The binder covers a patch of a YokE-like PH domain-containing protein from Negativicutes: an exposed β-strand, the loops around it and a nearby stretch of helix. This 67-residue minibinder pairs its first strand with the target's strand and lays its first helix alongside. All structures and binding outcomes here come from computation, not measurement.

Target sequence: MGFFSSEPKVIESPTKDFMGQHLYHLDGIGANLFVYDTCVVIDRTQGGLFNLGNRTYKIIPIKNILAIQVKSTGVTSGFLEFATYGHENTSMKGFDRTNDENNINFNSENSVNTAREIVKYLVPKIC

Starting binder: DDAEEYALSIMKRLFKKYGDYDVDVTFDGDKVKFKLRNPNGNKKYSFEVAADDQDVFEELLDIFDDD

The two are predicted to dock like this:
């Protein structure tokens, strides 16, 4: 990063130029989740040393989300996970969740609160 | 020349053309992989581009021309 890396970081969705401003942003461990009115975007390109998988961008239309799992932080990180037909994660283990393409891990109270707001927003749209 | 910039442009065009599909872009070493899957999961499209192959990226941009 530059000599002036202490400047405030502006978190923008990788899809802002064609989807506009996101409604919610979840700052996860190795992933950023952006929520729009019709889709969610998962950006795993900034994970650095703690990203165990490849760098990815993923767009999931909300209508393709079958279910949402959410877990608060505790002994292990909390998570938010989207189930889709193209993603069969029926036998997830803790370590494998870190590499799950539809899973966002987080470890702060602000992230837990944001994840709950996201669930509150998304559940009526998938039901 | 930047594979990420090309990939974002292609992702935009893929999403506009296949808006009902899940769109996945993976940077896997020297390759960029694109995957699309429809809502039912019974139609899947995938292709790869070498990260340094600007000619192929430019052809893909033309193929997925933005309306």
């Amino acid at each position: 990063m530059g000599f002036f890396s202490s400047e405030p970081k502006v978190i923008e969705s990788p899809t802002k130029d064609f989807m506009g401003q996101h409604l919610y942003h979840l700052d996860g461990i190795g992933a950023n989740l952006f929520v729009y009115d019709t889709c969610v975007v998962i950006d795993r390109t900034q994970g650095g040393l703690f990203n165990l998988g490849n760098r990815t961008y993923k767009i999931i239309p909300i209508k393709n989300i079958l279910a949402i799992q959410v877990k608060s932080t505790g002994v292990t990180s909390g998570f938010l996970e989207f189930a889709t037909y193209g993603h069969e994660n029926t036998s997830m283990k803790g370590f494998d969740r870190t590499n799950d393409e539809n899973n966002i891990n987080f470890n702060s109270e602000n992230s837990v609160n944001t994840a709950r707001e996201i669930v509150k927003y998304l559940v009526p749209k998938i039901c | 020349d930047d594979a990420e910039e090309y990939a974002l442009s292609i992702m935009k065009r893929l999403f506009k053309k296949y808006g009902d599909y899940d769109v996945d872009v993976t940077f896997d070493g020297d390759k960029v992989k694109f995957k699309l899957r429809n809502p039912n999961g019974n139609k899947k499209y995938s292709f790869e581009v070498a990260a340094d192959d600007q000619d192929v990226f430019e052809e893909l941009l033309d193929i997925f021309d933005d309306d």

Each round makes its swaps in the baseline, the best binder so far.

## Round 1

Q: Binder D20 forms a salt bridge with target K63, Y21 grazes the target, and D24 sits near the like charge of target E101. Is predicted binding up, down or flat after D20L/Y21W/D24Y?

A: Flat, so the baseline stays. Y24 rests against target T56, K58 and E101, W21 remains peripheral, and L20 loses the salt bridge. Relief from repulsion may offset that loss.

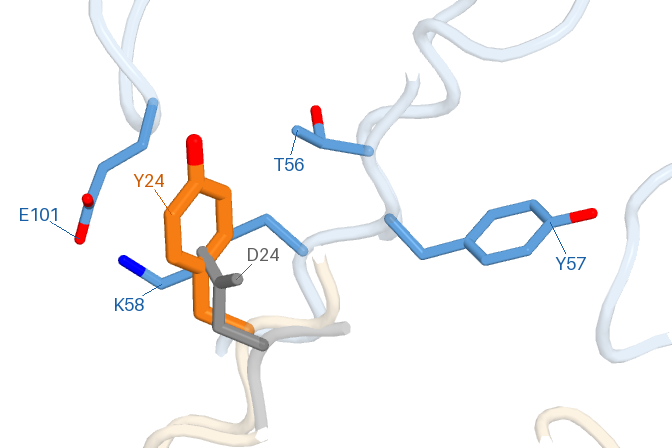
D24Y beside target T56, K58 and E101, with the old side chain gray, the new one orange and target residues blue. Only one of the repeated predictions is pictured each time, with dashes for its possible hydrogen bonds; a bond that most other predictions lack is treated as absent in the text.

## Round 2

Q: On the binder's first strand, D22 hydrogen-bonds to target N64 and D28 brushes target N54. Does the D22I/D28Q variant retain less predicted affinity than the baseline?

A: Yes, it retains less. I22 bonds to target N64 through the backbone and Q28 meets target T56, but binder L8 and M11 leave target Y57. Either swap could be responsible.

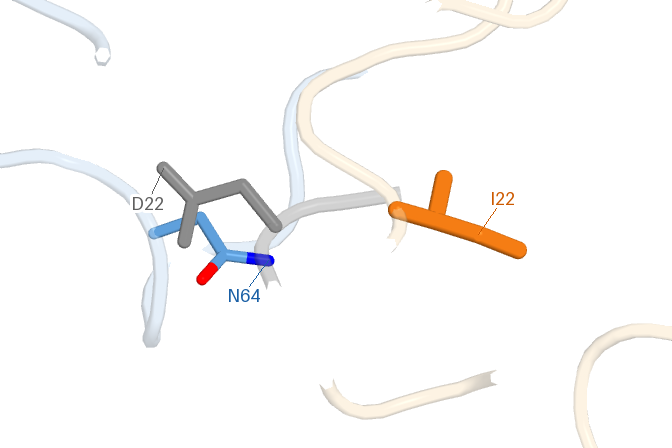
D22I near target N64, with the old binder laid onto the new pose.

## Round 3

Q: Binder loop residues D20 and P39 touch target K63 and N64 respectively, while V25 pairs its backbone with target Y57. Is modelled complex formation favoured or disfavoured by D20M/V25A/P39E?

A: Strongly disfavoured. No reliable pose emerges, so the new contacts are unknown. Removing a salt bridge while weakening the strand with alanine is a plausible cause.

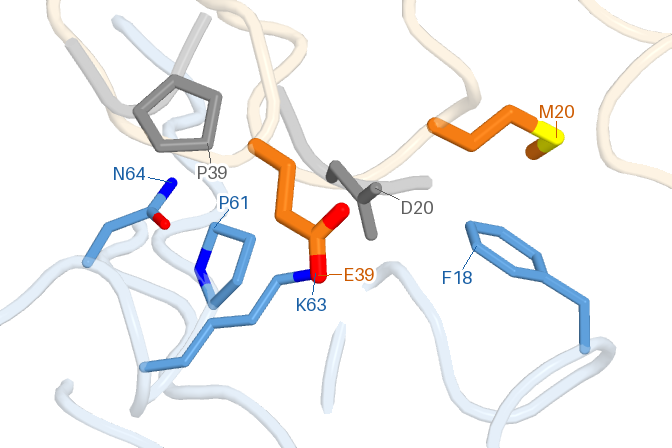
D20M/P39E laid onto the earlier pose, near target K63 and N64.

## Round 4

Q: Binder D22 bonds to target N64, V25 pairs with target Y57, and F27 lies against target T45, R55 and Y57. Does D22S/V25F/F27V send predicted binding up or down, or leave it flat?

A: Far down, and the binder cannot be placed with confidence. Moving the aromatic ring along the strand may empty one site and crowd another.

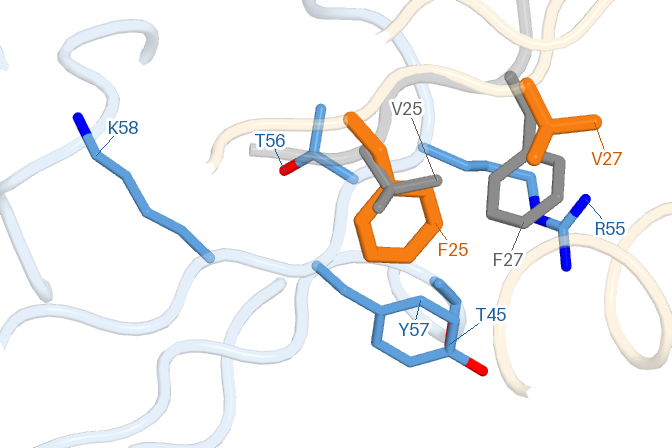
V25F/F27V laid onto the earlier pose, near target T45, R55 and Y57.

## Round 5

Q: Binder loop residue G19 skims target P61, and V23 pairs its backbone with target I59. Is G19Y/V23M expected to retain less affinity than the baseline?

A: Yes, far less, with no dependable pose. The loop may not accommodate tyrosine, or the strand may miss its β-branched valine.

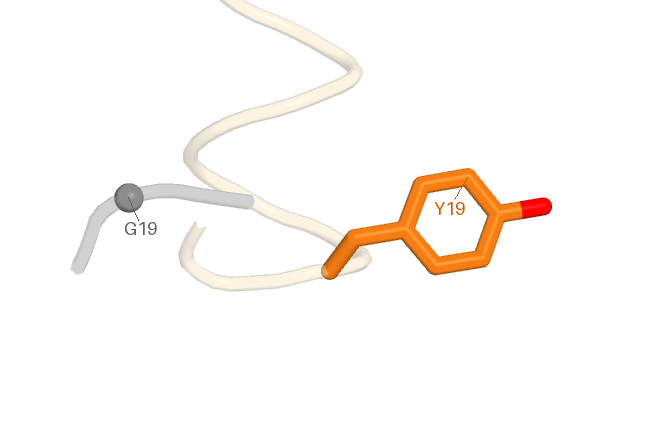
G19Y laid onto the earlier pose, with no target residue close enough to draw.

## Round 6

Q: In the binder's first helix, E4 forms a salt bridge with target R55, and both E4 and L8 touch target Y57. Does E4G/L8F favour or disfavour the predicted complex?

A: It disfavours it heavily, leaving the pose uncertain. Glycine removes the charge and tends to loosen helices, though the bulkier F8 could also contribute.

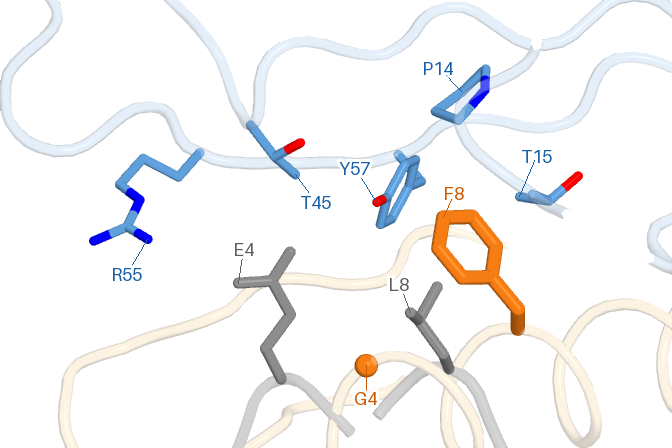
E4G/L8F with target P14, T15, R55 and Y57.

## Round 7

Q: Binder helix residue M11 leans on target Y57 and I59, while D28 just reaches target N54. Up, down or flat: computed binding after M11A/D28S?

A: Up, and both swaps enter the baseline. A11 touches the target only lightly, and S28 makes no steady contact. Binder L8 shifts from target Y57 to T15 and F18, suggesting that a smaller residue 11 lets the helix settle differently.

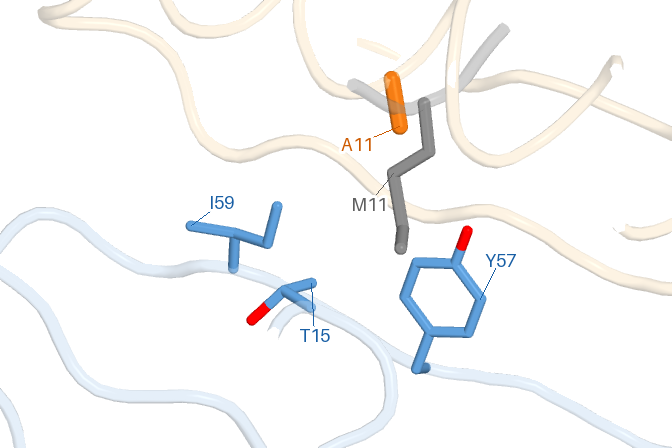
M11A with target T15, Y57 and I59.

## Round 8

Q: Binder A7 and N40 graze target Y57 and Y85 respectively, while D22 touches target K58 and I60 and bonds to N64. Does A7I/D22V/N40Q retain less modelled affinity than the baseline?

A: Yes, less. V22 keeps the packing but loses the hydrogen bond, I7 finds no steady partner, and Q40 stays marginal. Binder E4 also loses its salt bridge, so missing polar contacts may explain the drop.

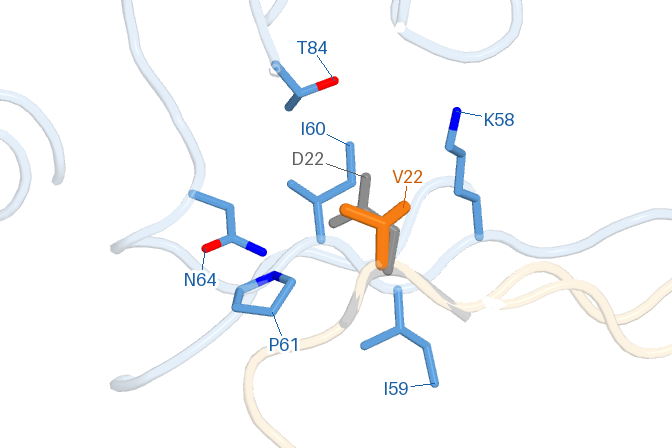
D22V among target K58, I60, N64 and T84.

## Round 9

Q: Binder A11 sits lightly by target F18 and Y57, Y21 skims the area around target P61, and V25 pairs with and rests on target Y57. Is predicted complex formation favoured or disfavoured by A11F/Y21V/V25L?

A: Strongly disfavoured, with no trustworthy pose. Renewed bulk at position 11 may obstruct the helix, although the three swaps cannot be separated.

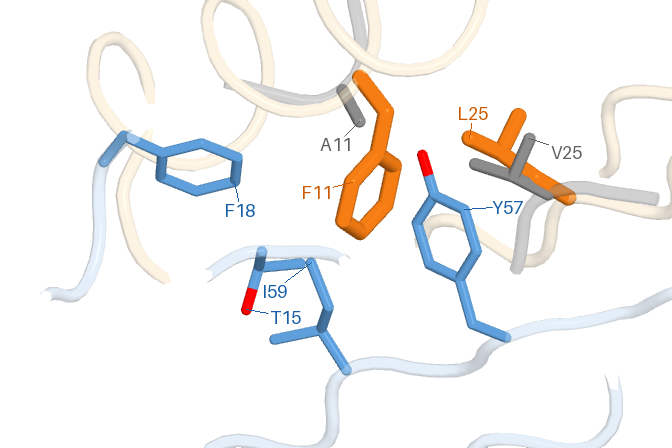
A11F/V25L laid onto the earlier pose, near target F18, Y57 and I59.

## Round 10

Q: On the binder helix, L8 contacts target T15, D17 and F18, and K12 also meets target F18. Is expected binding up, down or flat after L8R/K12F?

A: Flat, and neither swap is kept. R8 reaches target P14 and Y57, while F12 nestles among target residues including M19, V41, Y57 and I59. Losses elsewhere, such as binder F15 leaving target F18, may cancel the new packing.

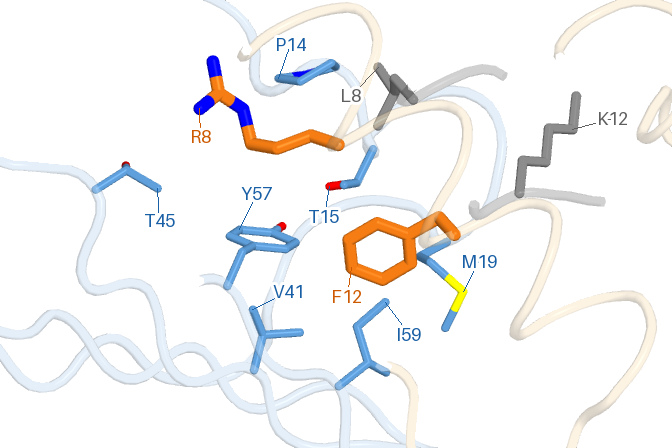
L8R/K12F with target P14, M19, V41, Y57 and I59.

## Round 11

Q: Binder D22 lies against target K58 and I60 and bonds to N64, while D24 still faces target E101. Does D22I/D24N retain less predicted affinity than the baseline?

A: No, it holds more and becomes the baseline. I22 fits against target K58, I60, N64 and T84. N24 touches target K58 and hydrogen-bonds to E101, probably turning repulsion into attraction. D22I also appeared in the losing round 2, so any benefit from it may depend on context.

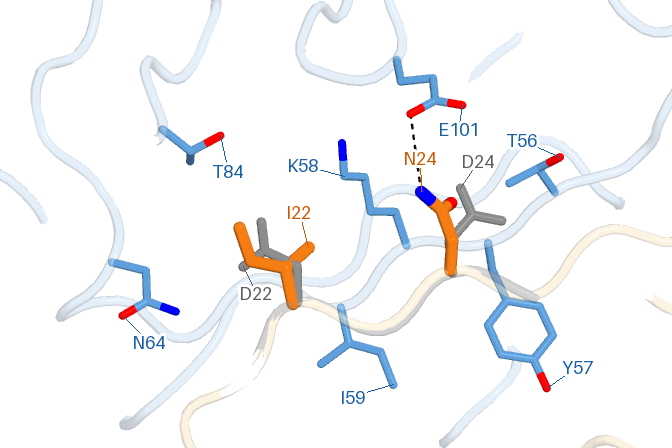
D22I/D24N with target K58, N64, T84 and E101.

## Round 12

Q: Binder G19 brushes target P61, V23 pairs with and leans on target I59, and loop residue D30 has no steady target contact. Is the modelled complex favoured or disfavoured by G19P/V23I/D30T?

A: Favoured, and all three carry forward. Their contacts hardly change, so they do not explain the gain, though binder A11 now rests on target F18. Proline may stiffen the loop, and isoleucine may fill space better.

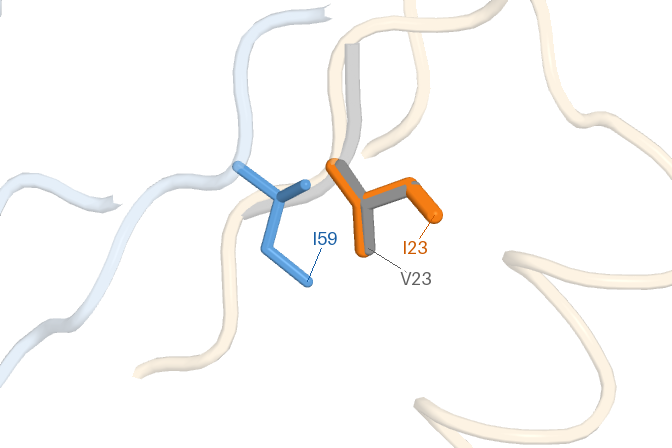
V23I beside target I59.

## Round 13

Q: Binder E4 holds its salt bridge to target R55, and I23 sits against target I59. Up, down or flat: predicted binding after E4K/I23M?

A: Sharply down. M23 keeps the same contacts, but K4 has no steady partner. Reversing the charge beside an arginine is a likely cause, although methionine at 23 also featured in the drop in round 5.

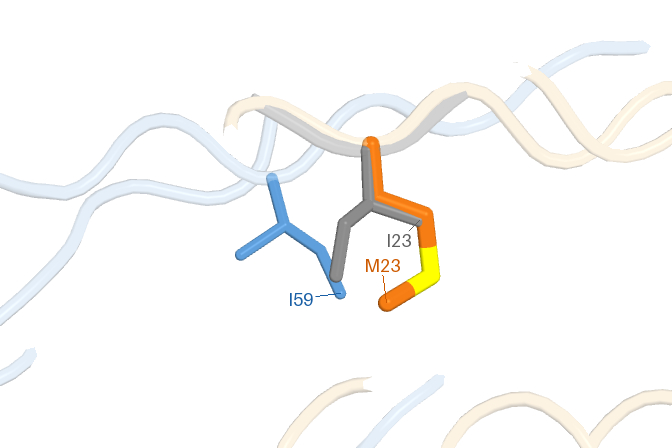
I23M beside target I59.

## Round 14

Q: Binder A7 grazes target Y57, and S28 now hydrogen-bonds to target N54. Does A7L/S28H retain less computed affinity than the baseline?

A: Yes, much less. H28 loses the hydrogen bond and L7 makes no steady contact. Binder E4 loses its salt bridge as in round 8, hinting that bulk at position 7 disturbs the helix's placement.

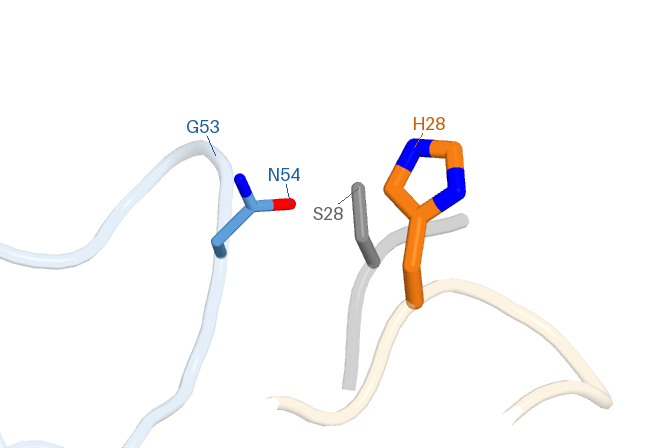
S28H near target G53 and N54.

## Round 15

Q: Binder I23 contacts target I59, F27 covers target R55 and Y57, and loop residue G41 skims target Y85 and G86. Is I23Y/F27N/G41M predicted to favour or disfavour complex formation?

A: To disfavour it. Y23 and N27 preserve the backbone pairing, but N27 loses the ring's packing and M41 finds no steady partner. Backbone bonds alone seem a poor substitute for that aromatic contact.

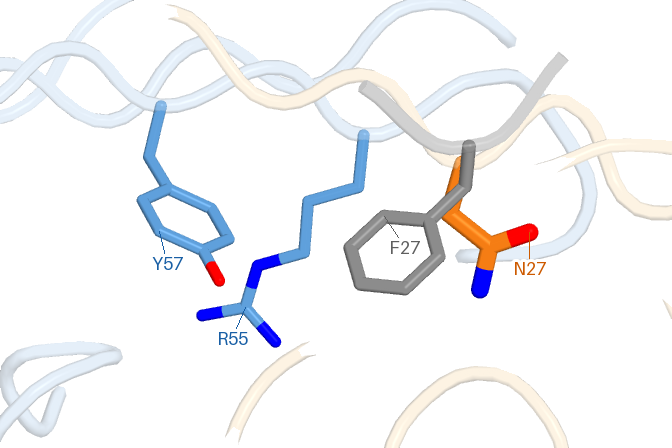
F27N beside target R55 and Y57.

## Round 16

Q: Binder K12 touches target F18, F15 sits among target F18, M19, C39 and I59, and F27 covers target R55 and Y57. Is modelled binding up, down or flat after K12P/F15Y/F27A?

A: Far down. Y15 gains hydrogen bonds to target T38 and P12 touches target T15 and F18, but A27 keeps only its backbone pairing. A proline inside the helix and the missing ring probably outweigh any gain.

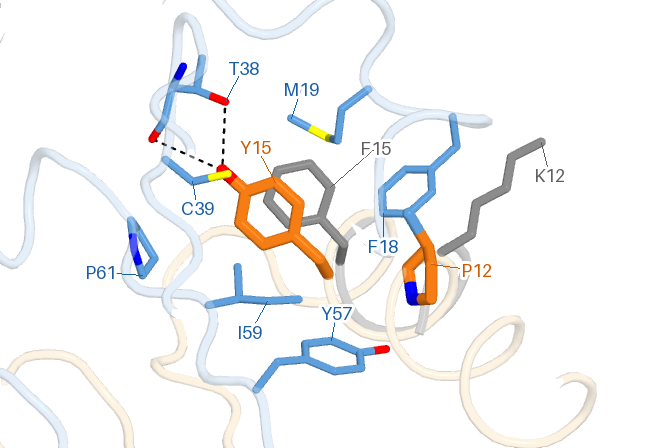
K12P/F15Y with target F18, M19, T38, C39 and I59.

## Round 17

Q: Binder A7 lightly touches target Y57, which binder V25 both pairs with and rests against. Does A7L/V25I retain less predicted affinity than the baseline?

A: Yes, far less. I25 keeps valine's contacts and L7 has no steady ones. Binder A11 leaves target F18, and binder T26 loses its bond to target T56. Bulk at position 7 is again suspect, though never tested alone.

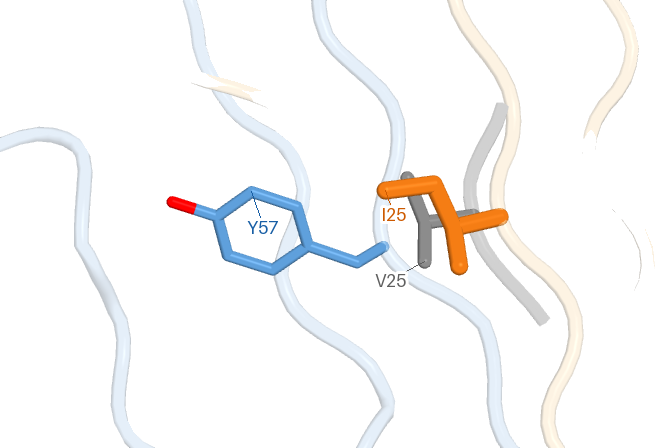
V25I beside target Y57, with the old binder laid onto the new pose.

## The resulting design

The best design comes from round 12 and carries M11A/G19P/D22I/V23I/D24N/D28S/D30T. It is predicted to bind far better than the start, with a confidently modelled interface.

Final binder: DDAEEYALSIAKRLFKKYPDYIINVTFSGTKVKFKLRNPNGNKKYSFEVAADDQDVFEELLDIFDDD

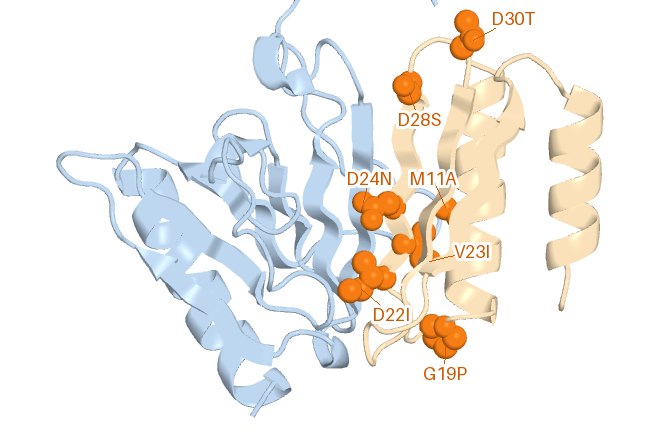
The whole final complex, with the target pale blue, the binder pale orange and side chains that differ from the start as orange spheres.

The predictions favour a binder strand whose positions 23, 25 and 27 pair with the backbones of target I59, Y57 and R55, using isoleucine, valine and phenylalanine respectively. Around these, they favour I22 against target K58, I60 and T84 together with a neutral N24 near target E101, and a small hydrogen-bonding residue at 28 for target N54.

On the binder helix, L8, a small A11, K12 and an aromatic F15 gather around target F18. Acidic binder residues 4 and 20 meet target R55 and K63 at opposite ends of the interface.

Because swaps always come in groups, the warnings are inferences. The predictions argue against bulk at binder positions 7 and 11, proline within the helix, losing the acid at 4 and removing the ring at 27.